# Reshaping an antibody against a bacterial DUF1905 protein

The target is a bacterial DUF1905 domain-containing protein: VLKMPQVVCSVGEIFPGMHCLWVPDETVNSFGKQKRVIATAAKLQWHCAFNKSKTHGYYIYLNKEKFKELNLKNGSKIKIDFKADTTDLQ

The starting binder is an antibody Fv: VH: QVQLQQSDAELVKPGASVKISCKASGYTLSNDALHWVKQKPEQGLEWIGYIVAKYNVIKYNEKFKGKATLTADKSSSTAYMQLNSLTSEDSAVYFCKMEYPRYWGQGTTLTVSS VL: DIVMTQSQKFMSTSLGNRVSVTCKASQNIKNSLAWFQQKPGQSPKTLIYSASKRHSGVPDRFTGSGSGTDFTLTINNVQSEDLAEYFCQQSYSLPFTFGGGTKLEIK

The predicted pose of the binder on its target:
């Protein structure tokens, strides 16, 4: 079974106290105008959206619960599968 | 051009509460941080906190926890700061400020007087 | 908390001169420093962000320099409209903190 390559995202903060995953521009651009996605990392799957920062590129926000569930630390890297989230479109 | 329009000056009695607004025009409150700052001549400038409306992320300076409550209404592009249990120490000018594009509101003067 | 120190509370200069306003952080804040100008009776205005980047519409006679703990705002060819108070602010870690301000008087 062929799988799409996982995307390596860096863990950081968009603002002090607000965690995020930095997403490579190429990855976001491959989704065109579709910004709502489903992220999968290890055993976890969740709905999120690509956001554009003026100074740092694209990111997805991580709330405190998801940051803890994924056992993340600032500066680490994590492999993510992204899939378009079409289930919210009507 | 982006502008931040704050609510009018307030004159209130000790013990009351007040809710100061900051409306963004020419820009929609979303995933950028909106900050609140207190200014008193003898104490200078103090950062109160920020709110990111899209995700309701709120961070406070510990000095203002319990004093200030930050909220936002995305549909009206308006941020609010409620100040509780007012004393004369709360008399100051309060500013809102966008993280980006880095503009400041005009300020709201609060006078707490018996 | 990171303490931001502006050691000169008042400065006096003449039109056309060069003046430097200094700001020192109590710990390394990399380049996470901004400079604000506040004219009497007005709200603050952003001059410099990221230590050295000029905000839109700010004249090029205003320059920011420094990194780490020592920062300088330089005003070349001082004009009468530069009468103001100048504040630095760090945005490296919470809580964000301001310097005490430097009031510039023009003779």
């Amino acid at each position: 079974v062929l799988k799409m390559p996982q995307v390596v995202c860096s863990v950081g903060e968009i603002f002090p106290g607000m965690h995020c995953l930095w997403v490579p521009d190429e990855t976001v651009n491959s989704f065109g105008k579709q910004k709502r996605v489903i992220a999968t990392a290890a055993k976890l799957q969740w709905h999120c959206a690509f956001n554009k920062s003026k100074t740092h590129g694209y990111y997805i926000y991580l709330n405190k619960e998801k940051f803890k569930e994924l056992n993340l630390k600032n500066g680490s890297k994590i492999k993510i599968d992204f899939k378009a989230d079409t289930t919210d479109l009507q | 051009q982006v502008q931040l329009q704050q609510s009018d000056a307030e004159l209130v009695k000790p013990g009351a509460s007040v809710k100061i607004s900051c409306k963004a025009s020419g820009y929609t409150l979303s995933n950028d941080a909106l900050h609140w700052v207190k200014q008193k001549p003898e104490q200078g400038l103090e950062w109160i906190g920020y709110i990111v409306a899209k995700y309701n992320v709120i961070k406070y300076n510990e000095k203002f926890k319990g004093k200030a409550t930050l909220t936002a209404d995305k549909s009206s592009s308006t941020a609010y700061m409620q100040l509780n249990s007012l004393t004369s120490e709360d008399s100051a000018v309060y500013f809102c400020k966008m993280e980006y594009p880095r503009y400041w509101g005009q300020g709201t003067t609060l006078t707490v007087s018996s | 908390d990171i303490v931001m120190t502006q050691s000169q509370k008042f400065m006096s200069t003449s039109l056309g001169n060069r003046v430097s306003v200094t700001c020192k952080a109590s710990q390394n804040i990399k380049n996470s420093l901004a400079w604000f100008q506040q004219k009497p009776g007005q709200s603050p205005k952003t001059l410099i962000y990221s230590a050295s980047k000029r905000h839109s519409g700010v004249p090029d006679r205003f320059t920011g320099s420094g990194s780490g703990t020592d920062f300088t705002l330089t005003i070349n060819n001082v004009q009468s409209e530069d009468l103001a108070e100048y504040f630095c602010q760090q945005s490296y870690s919470l809580p964000f903190t301001f310097g005490g301000g430097t009031k510039l008087e023009i003779k």

The site spans target strand residues F15, M18, Y59 and Y61 and loop residues P16, G17, N51, K52, K54 and T55. Heavy-chain CDR-H2 covers F15, M18 and Y61, CDR-H3 reaches target K54, and light-chain CDR-L3 rests on P16. Numbering is sequential along each chain.

All structures and outcomes here are a structural model's predictions, plausible but unverified by experiment. Each mutant is compared with the baseline, the best design so far.

(1) Swapping heavy-chain A to H at position 33 and Y to T at position 55 gives a large predicted loss. The model cannot place this mutant reliably. A33 sat against target F15, while Y55 covered target M18 and Y61 and hydrogen-bonded to N51. Histidine may crowd the first spot, and threonine may underfill the second.

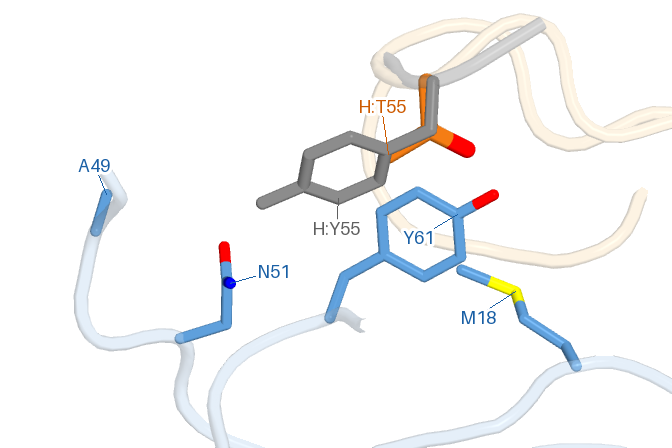
Heavy-chain Y to T at position 55, overlaid on the baseline pose near target M18, N51 and Y61, with the old side chain gray, the new one orange and the target blue. These views use one predicted model apiece and draw its polar contacts as dashes; the description keeps to bonds found in a majority of the models.

(2) Heavy-chain Y to R at position 50 and Y to H at position 100 are predicted to weaken binding severely. No dependable complex emerges. Y50 lay against target F15 and hydrogen-bonded to the P16 backbone, and Y100 leaned on target K54. Arginine plausibly suits that greasy patch poorly, though either swap could be responsible.

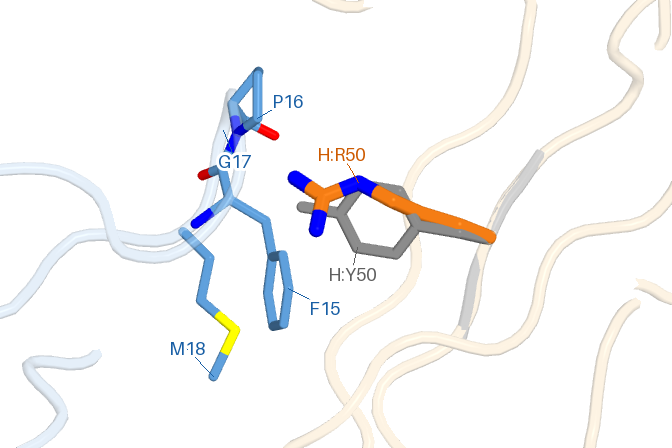
Heavy-chain Y to R at position 50, overlaid on the baseline pose near target F15 and P16.

(3) Heavy-chain Y to F at position 55 and Y to W at position 100 bring a predicted gain. F55 gives up the hydrogen bond to target N51 but packs against it, along with M18 and Y61. W100 meets target K54 with a broader ring. Either could improve nonpolar packing, and both enter the baseline.

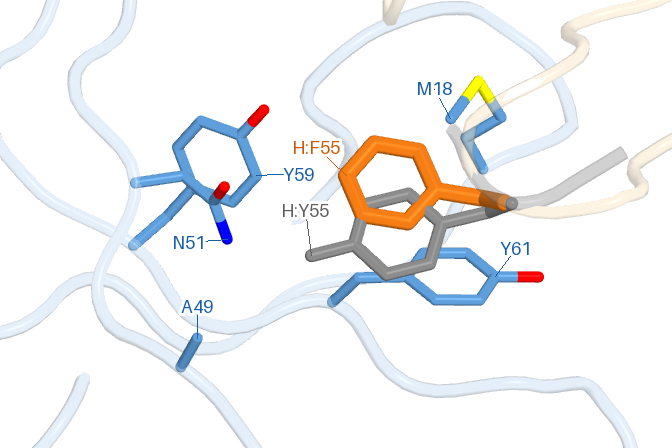
Heavy-chain Y to F at position 55, with target M18, N51, Y59 and Y61.

(4) Heavy-chain W to Y at position 100 and light-chain Y to L at position 92 leave predicted affinity about level. Either ring rests on target K54, although a salt bridge from heavy-chain D32 to that lysine disappears. Position 92 only grazes target P16 in both forms. This hints that F55 drove the previous gain. The baseline stands.

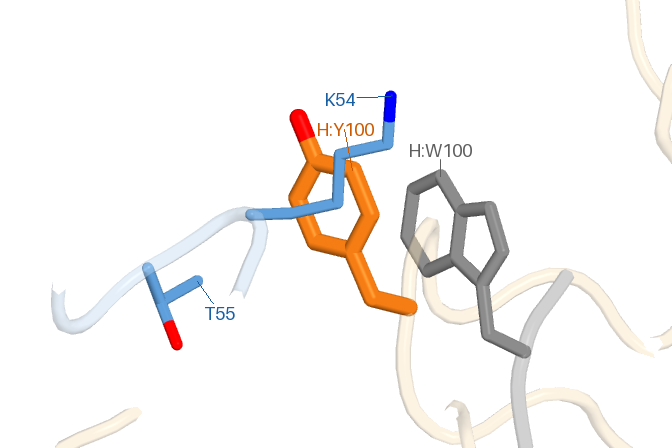
Heavy-chain W to Y at position 100, with target K54 and T55.

(5) This mutant combines heavy-chain A to N at position 33 and Y to K at position 50 with light-chain S to N at position 91 and L to F at position 94. It is far inferior by the score, and its placement is uncertain. The heavy-chain swaps put polar groups where target F15 was covered, while the light-chain swaps add bulk near P16. Any of them could hurt.

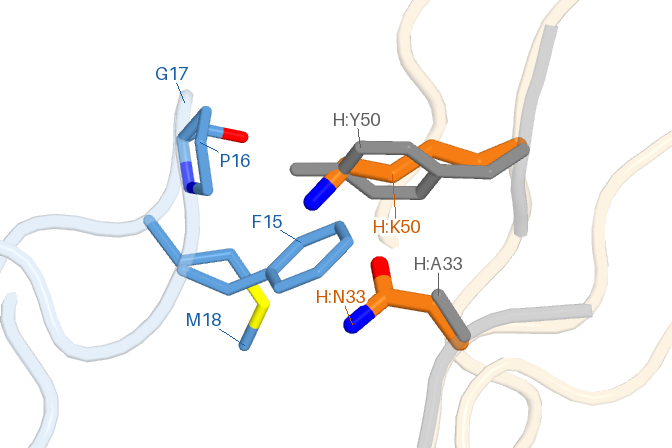
Heavy-chain Y to K at position 50 and A to N at position 33, overlaid on the baseline pose near target F15 and P16.

(6) With heavy-chain E to R at position 99 and light-chain S to K at position 93, predicted affinity is much lower. The model settles on no clear arrangement. E99 lay against target F15, whereas S93 had no lasting contact, so the longer, oppositely charged arginine is the likelier problem.

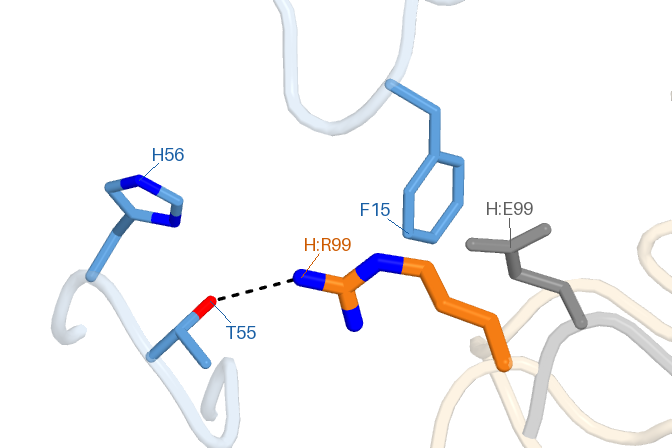
Heavy-chain E to R at position 99, with target F15, T55 and H56.

(7) Heavy-chain H to M at position 35, paired with light-chain S to K at position 93, is predicted to strengthen binding. Methionine takes over histidine's contact with target F15, and heavy-chain Y50 now reaches M18 too. A flexible, nonpolar chain may fit the phenyl ring better. K93 stays clear of the target, and its tolerance here further implicates R99 in mutant 6. Both swaps carry forward.

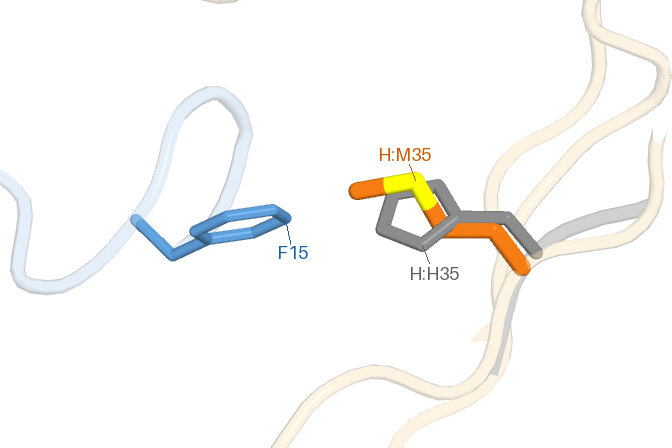
Heavy-chain H to M at position 35, with target F15.

(8) Heavy-chain N to F at position 31 and Y to R at position 50 are predicted to diminish binding sharply. The binding geometry is unresolved. Phenylalanine cannot make the hydrogen bond N31 made to target Y59, and arginine again removes the ring that covered F15 and, in this baseline, M18.

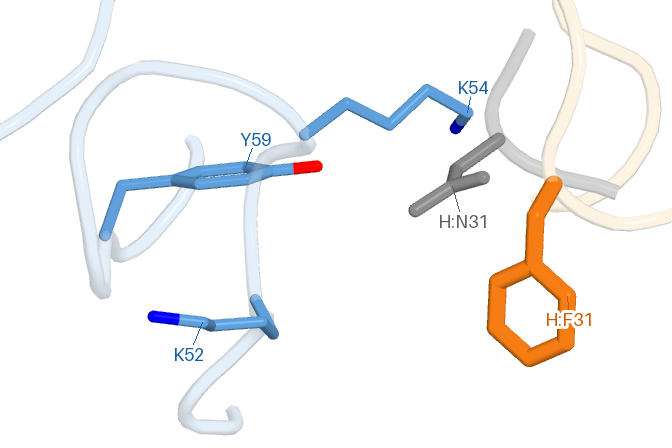
Heavy-chain N to F at position 31, overlaid on the baseline pose near target K52, K54 and Y59.

(9) Heavy-chain T to S at position 28, L to F at position 29 and N to D at position 31, plus light-chain F to E at position 96, yield a predicted gain. D31 trades the hydrogen bond to target Y59 for a salt bridge with target K54, replacing the one from heavy-chain D32. S28 brushes that lysine, heavy-chain Y27 packs against it, and F29 makes no lasting contact. E96 keeps target P16 but loses F15.

Elsewhere on the heavy chain, V52 gains target F15 and W100 gains T55, while M35 lets go of F15 and Y50 of M18. Enclosing the lysine more fully may explain the gain, but no swap is isolated. All four join the baseline.

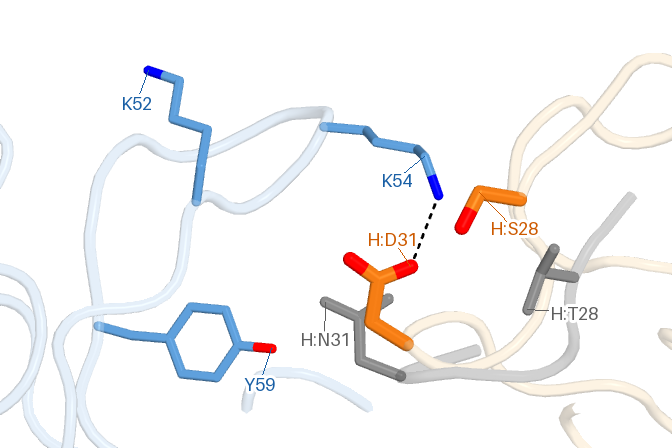
Heavy-chain N to D at position 31 and T to S at position 28, with target K52, K54 and Y59.

(10) Heavy-chain F to W at position 55 with light-chain Y to I at position 92 is inferior by the score. Tryptophan keeps phenylalanine's contacts with target M18, N51, Y59 and Y61 and adds a hydrogen bond to Y59. I92 skims target E13 as well as P16. These contacts do not explain the loss.

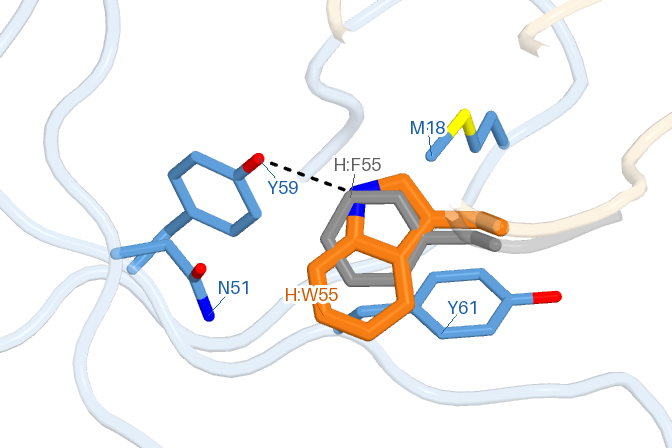
Heavy-chain F to W at position 55, with target M18, N51, Y59 and Y61.

(11) Heavy-chain A to P at position 33 and F to Y at position 55 produce a large predicted loss. Y55 regains the hydrogen bond to target N51 but leaves Y59. P33 still touches target F15, yet heavy-chain Y50 no longer does. Heavy-chain Y27 and D31 release target K54, and D32 resumes the salt bridge. Since earlier baselines tolerated Y55, proline distorting CDR-H1 is a reasonable suspect.

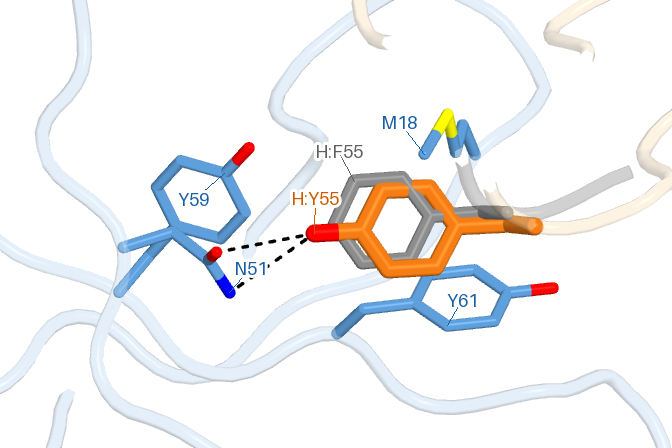
Heavy-chain F to Y at position 55, with target M18, N51, Y59 and Y61.

(12) Here heavy-chain S to T at position 28 and Y to L at position 50 accompany light-chain S to R at position 91 and Y to H at position 92. Predicted affinity is far lower, with no trustworthy structure. Leucine is nonpolar but lacks the hydroxyl Y50 offered the target P16 backbone. The other positions made only glancing contacts, though arginine could crowd P16.

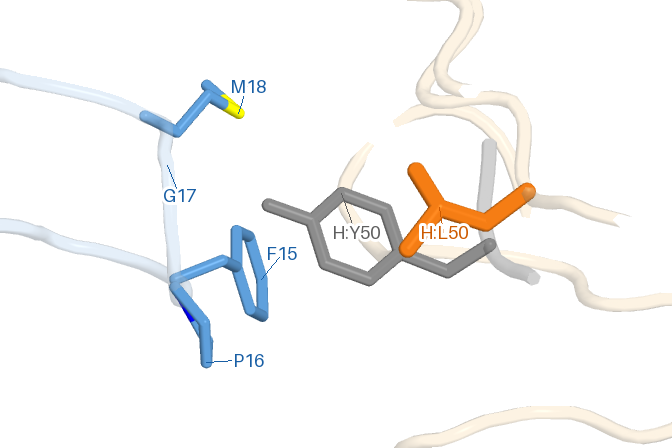
Heavy-chain Y to L at position 50, with target F15, P16 and M18.

(13) Heavy-chain V to G at position 52 and K to N at position 54 are predicted to weaken binding greatly. The model cannot dock this mutant convincingly. Glycine removes the side chain that touched target F15 and M18, and asparagine may be too short to keep the lysine's hydrogen bond to target N51.

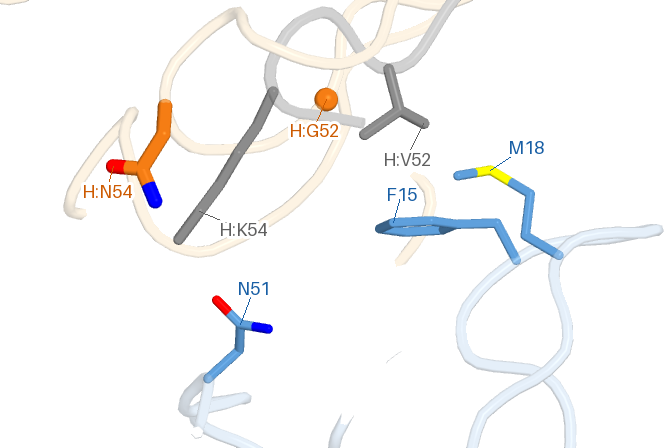
Heavy-chain V to G at position 52 and K to N at position 54, with target F15, M18 and N51.

(14) Heavy-chain S to M at position 28, D to Q at position 31 and F to S at position 55, with light-chain Y to W at position 92, give a steep predicted loss. The pose is in doubt. Glutamine lacks the charge that paired with target K54, and serine probably leaves M18, Y59 and Y61 uncovered. The other two swaps enlarge peripheral residues.

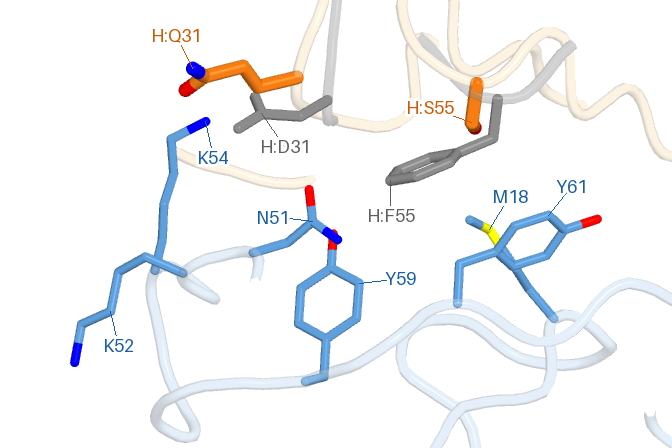
Heavy-chain F to S at position 55 and D to Q at position 31, overlaid on the baseline pose near target M18, K54, Y59 and Y61.

(15) Heavy-chain K to F at position 54 with light-chain S to N at position 52 is far inferior by the score. The lysine's hydrogen bond to target N51 gives way to a faint touch from phenylalanine. The light-chain position is off the interface before and after, so the lost polar contact is the likelier cause.

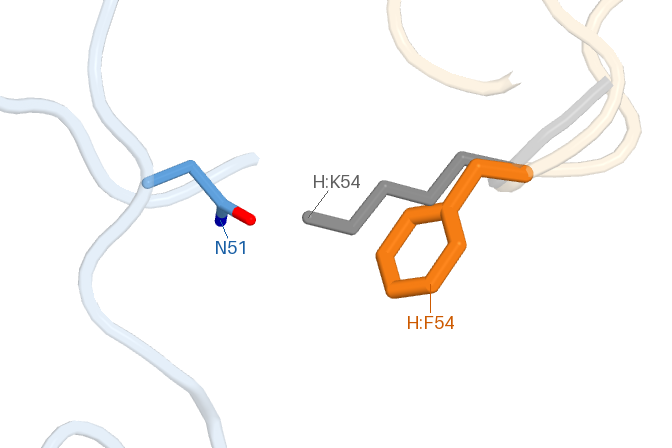
Heavy-chain K to F at position 54, with target N51.

(16) Four heavy-chain swaps, D to G at position 31, Y to I at position 50, V to I at position 52 and E to L at position 99, are predicted to diminish binding drastically. No reliable complex results. Glycine cannot form the salt bridge to target K54, and the others all alter residues around F15. Aliphatic bulk alone does not appear to satisfy this patch.

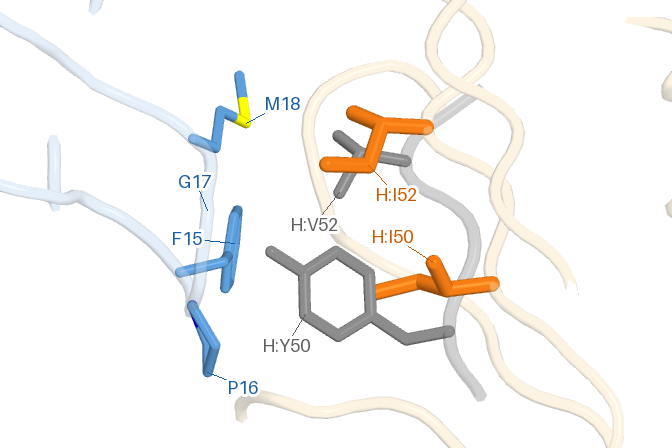
Heavy-chain Y to I at position 50 and V to I at position 52, with target F15, P16 and M18.

(17) Heavy-chain Y to L at position 50 and light-chain L to K at position 94 end in a large predicted loss. The antibody's placement is again unclear. Target P16 would lose both the tyrosine's hydrogen bond to its backbone and the leucine against its ring, gaining a charged neighbor instead.

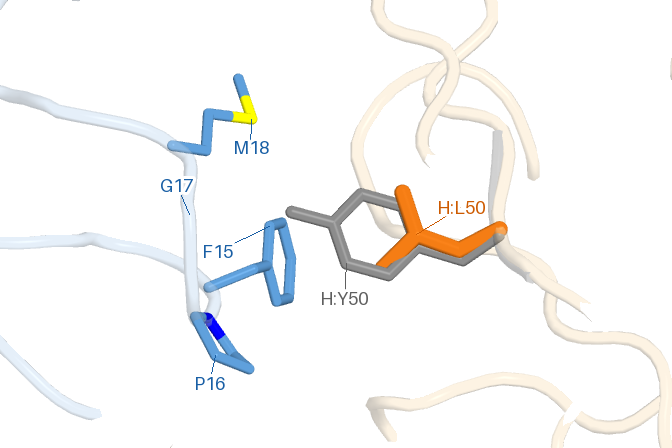
Heavy-chain Y to L at position 50, overlaid on the baseline pose near target F15 and P16.

The best design is mutant 9, which also carries the swaps from mutants 3 and 7. It is far superior to the start by the score, and its interface is confidently modelled: VH: QVQLQQSDAELVKPGASVKISCKASGYSFSDDALMWVKQKPEQGLEWIGYIVAKFNVIKYNEKFKGKATLTADKSSSTAYMQLNSLTSEDSAVYFCKMEWPRYWGQGTTLTVSS VL: DIVMTQSQKFMSTSLGNRVSVTCKASQNIKNSLAWFQQKPGQSPKTLIYSASKRHSGVPDRFTGSGSGTDFTLTINNVQSEDLAEYFCQQSYKLPETFGGGTKLEIK

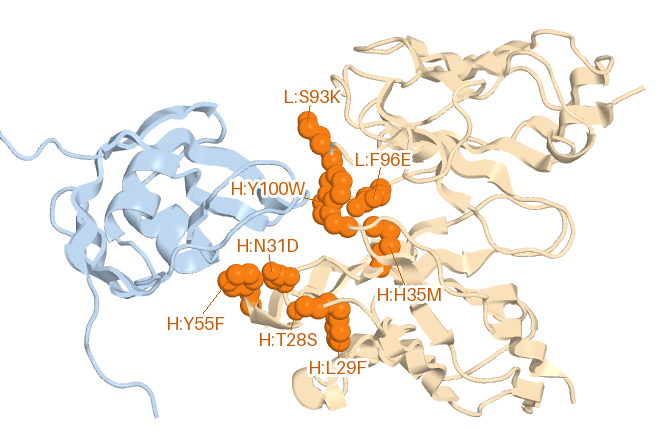
The final complex, with the target pale blue, the binder pale orange and side chains that differ from the start as orange spheres.

The predictions favor a snug cover for target F15, P16 and M18. That means a small residue at heavy-chain position 33, tyrosine at 50, valine at 52 and glutamate at 99, with light-chain L94 against P16. Every mutant lacking Y50 fares much worse, although each also carries other swaps.

Over target M18, Y59 and Y61, the model prefers phenylalanine at heavy-chain position 55, with heavy-chain V57 alongside. Heavy-chain K54 and K59 supply hydrogen bonds to target N51 and the G17 backbone. Target K54 appears best served by an acid at heavy-chain position 31 and aromatic rings at 27 and 100.

The predictions argue against new positive charges beside target F15 and P16, larger or rigid residues at heavy-chain position 33, small polar ones at 55, and removing the lysine at 54. Most of these lessons rest on combined swaps, so individual causes remain inferences.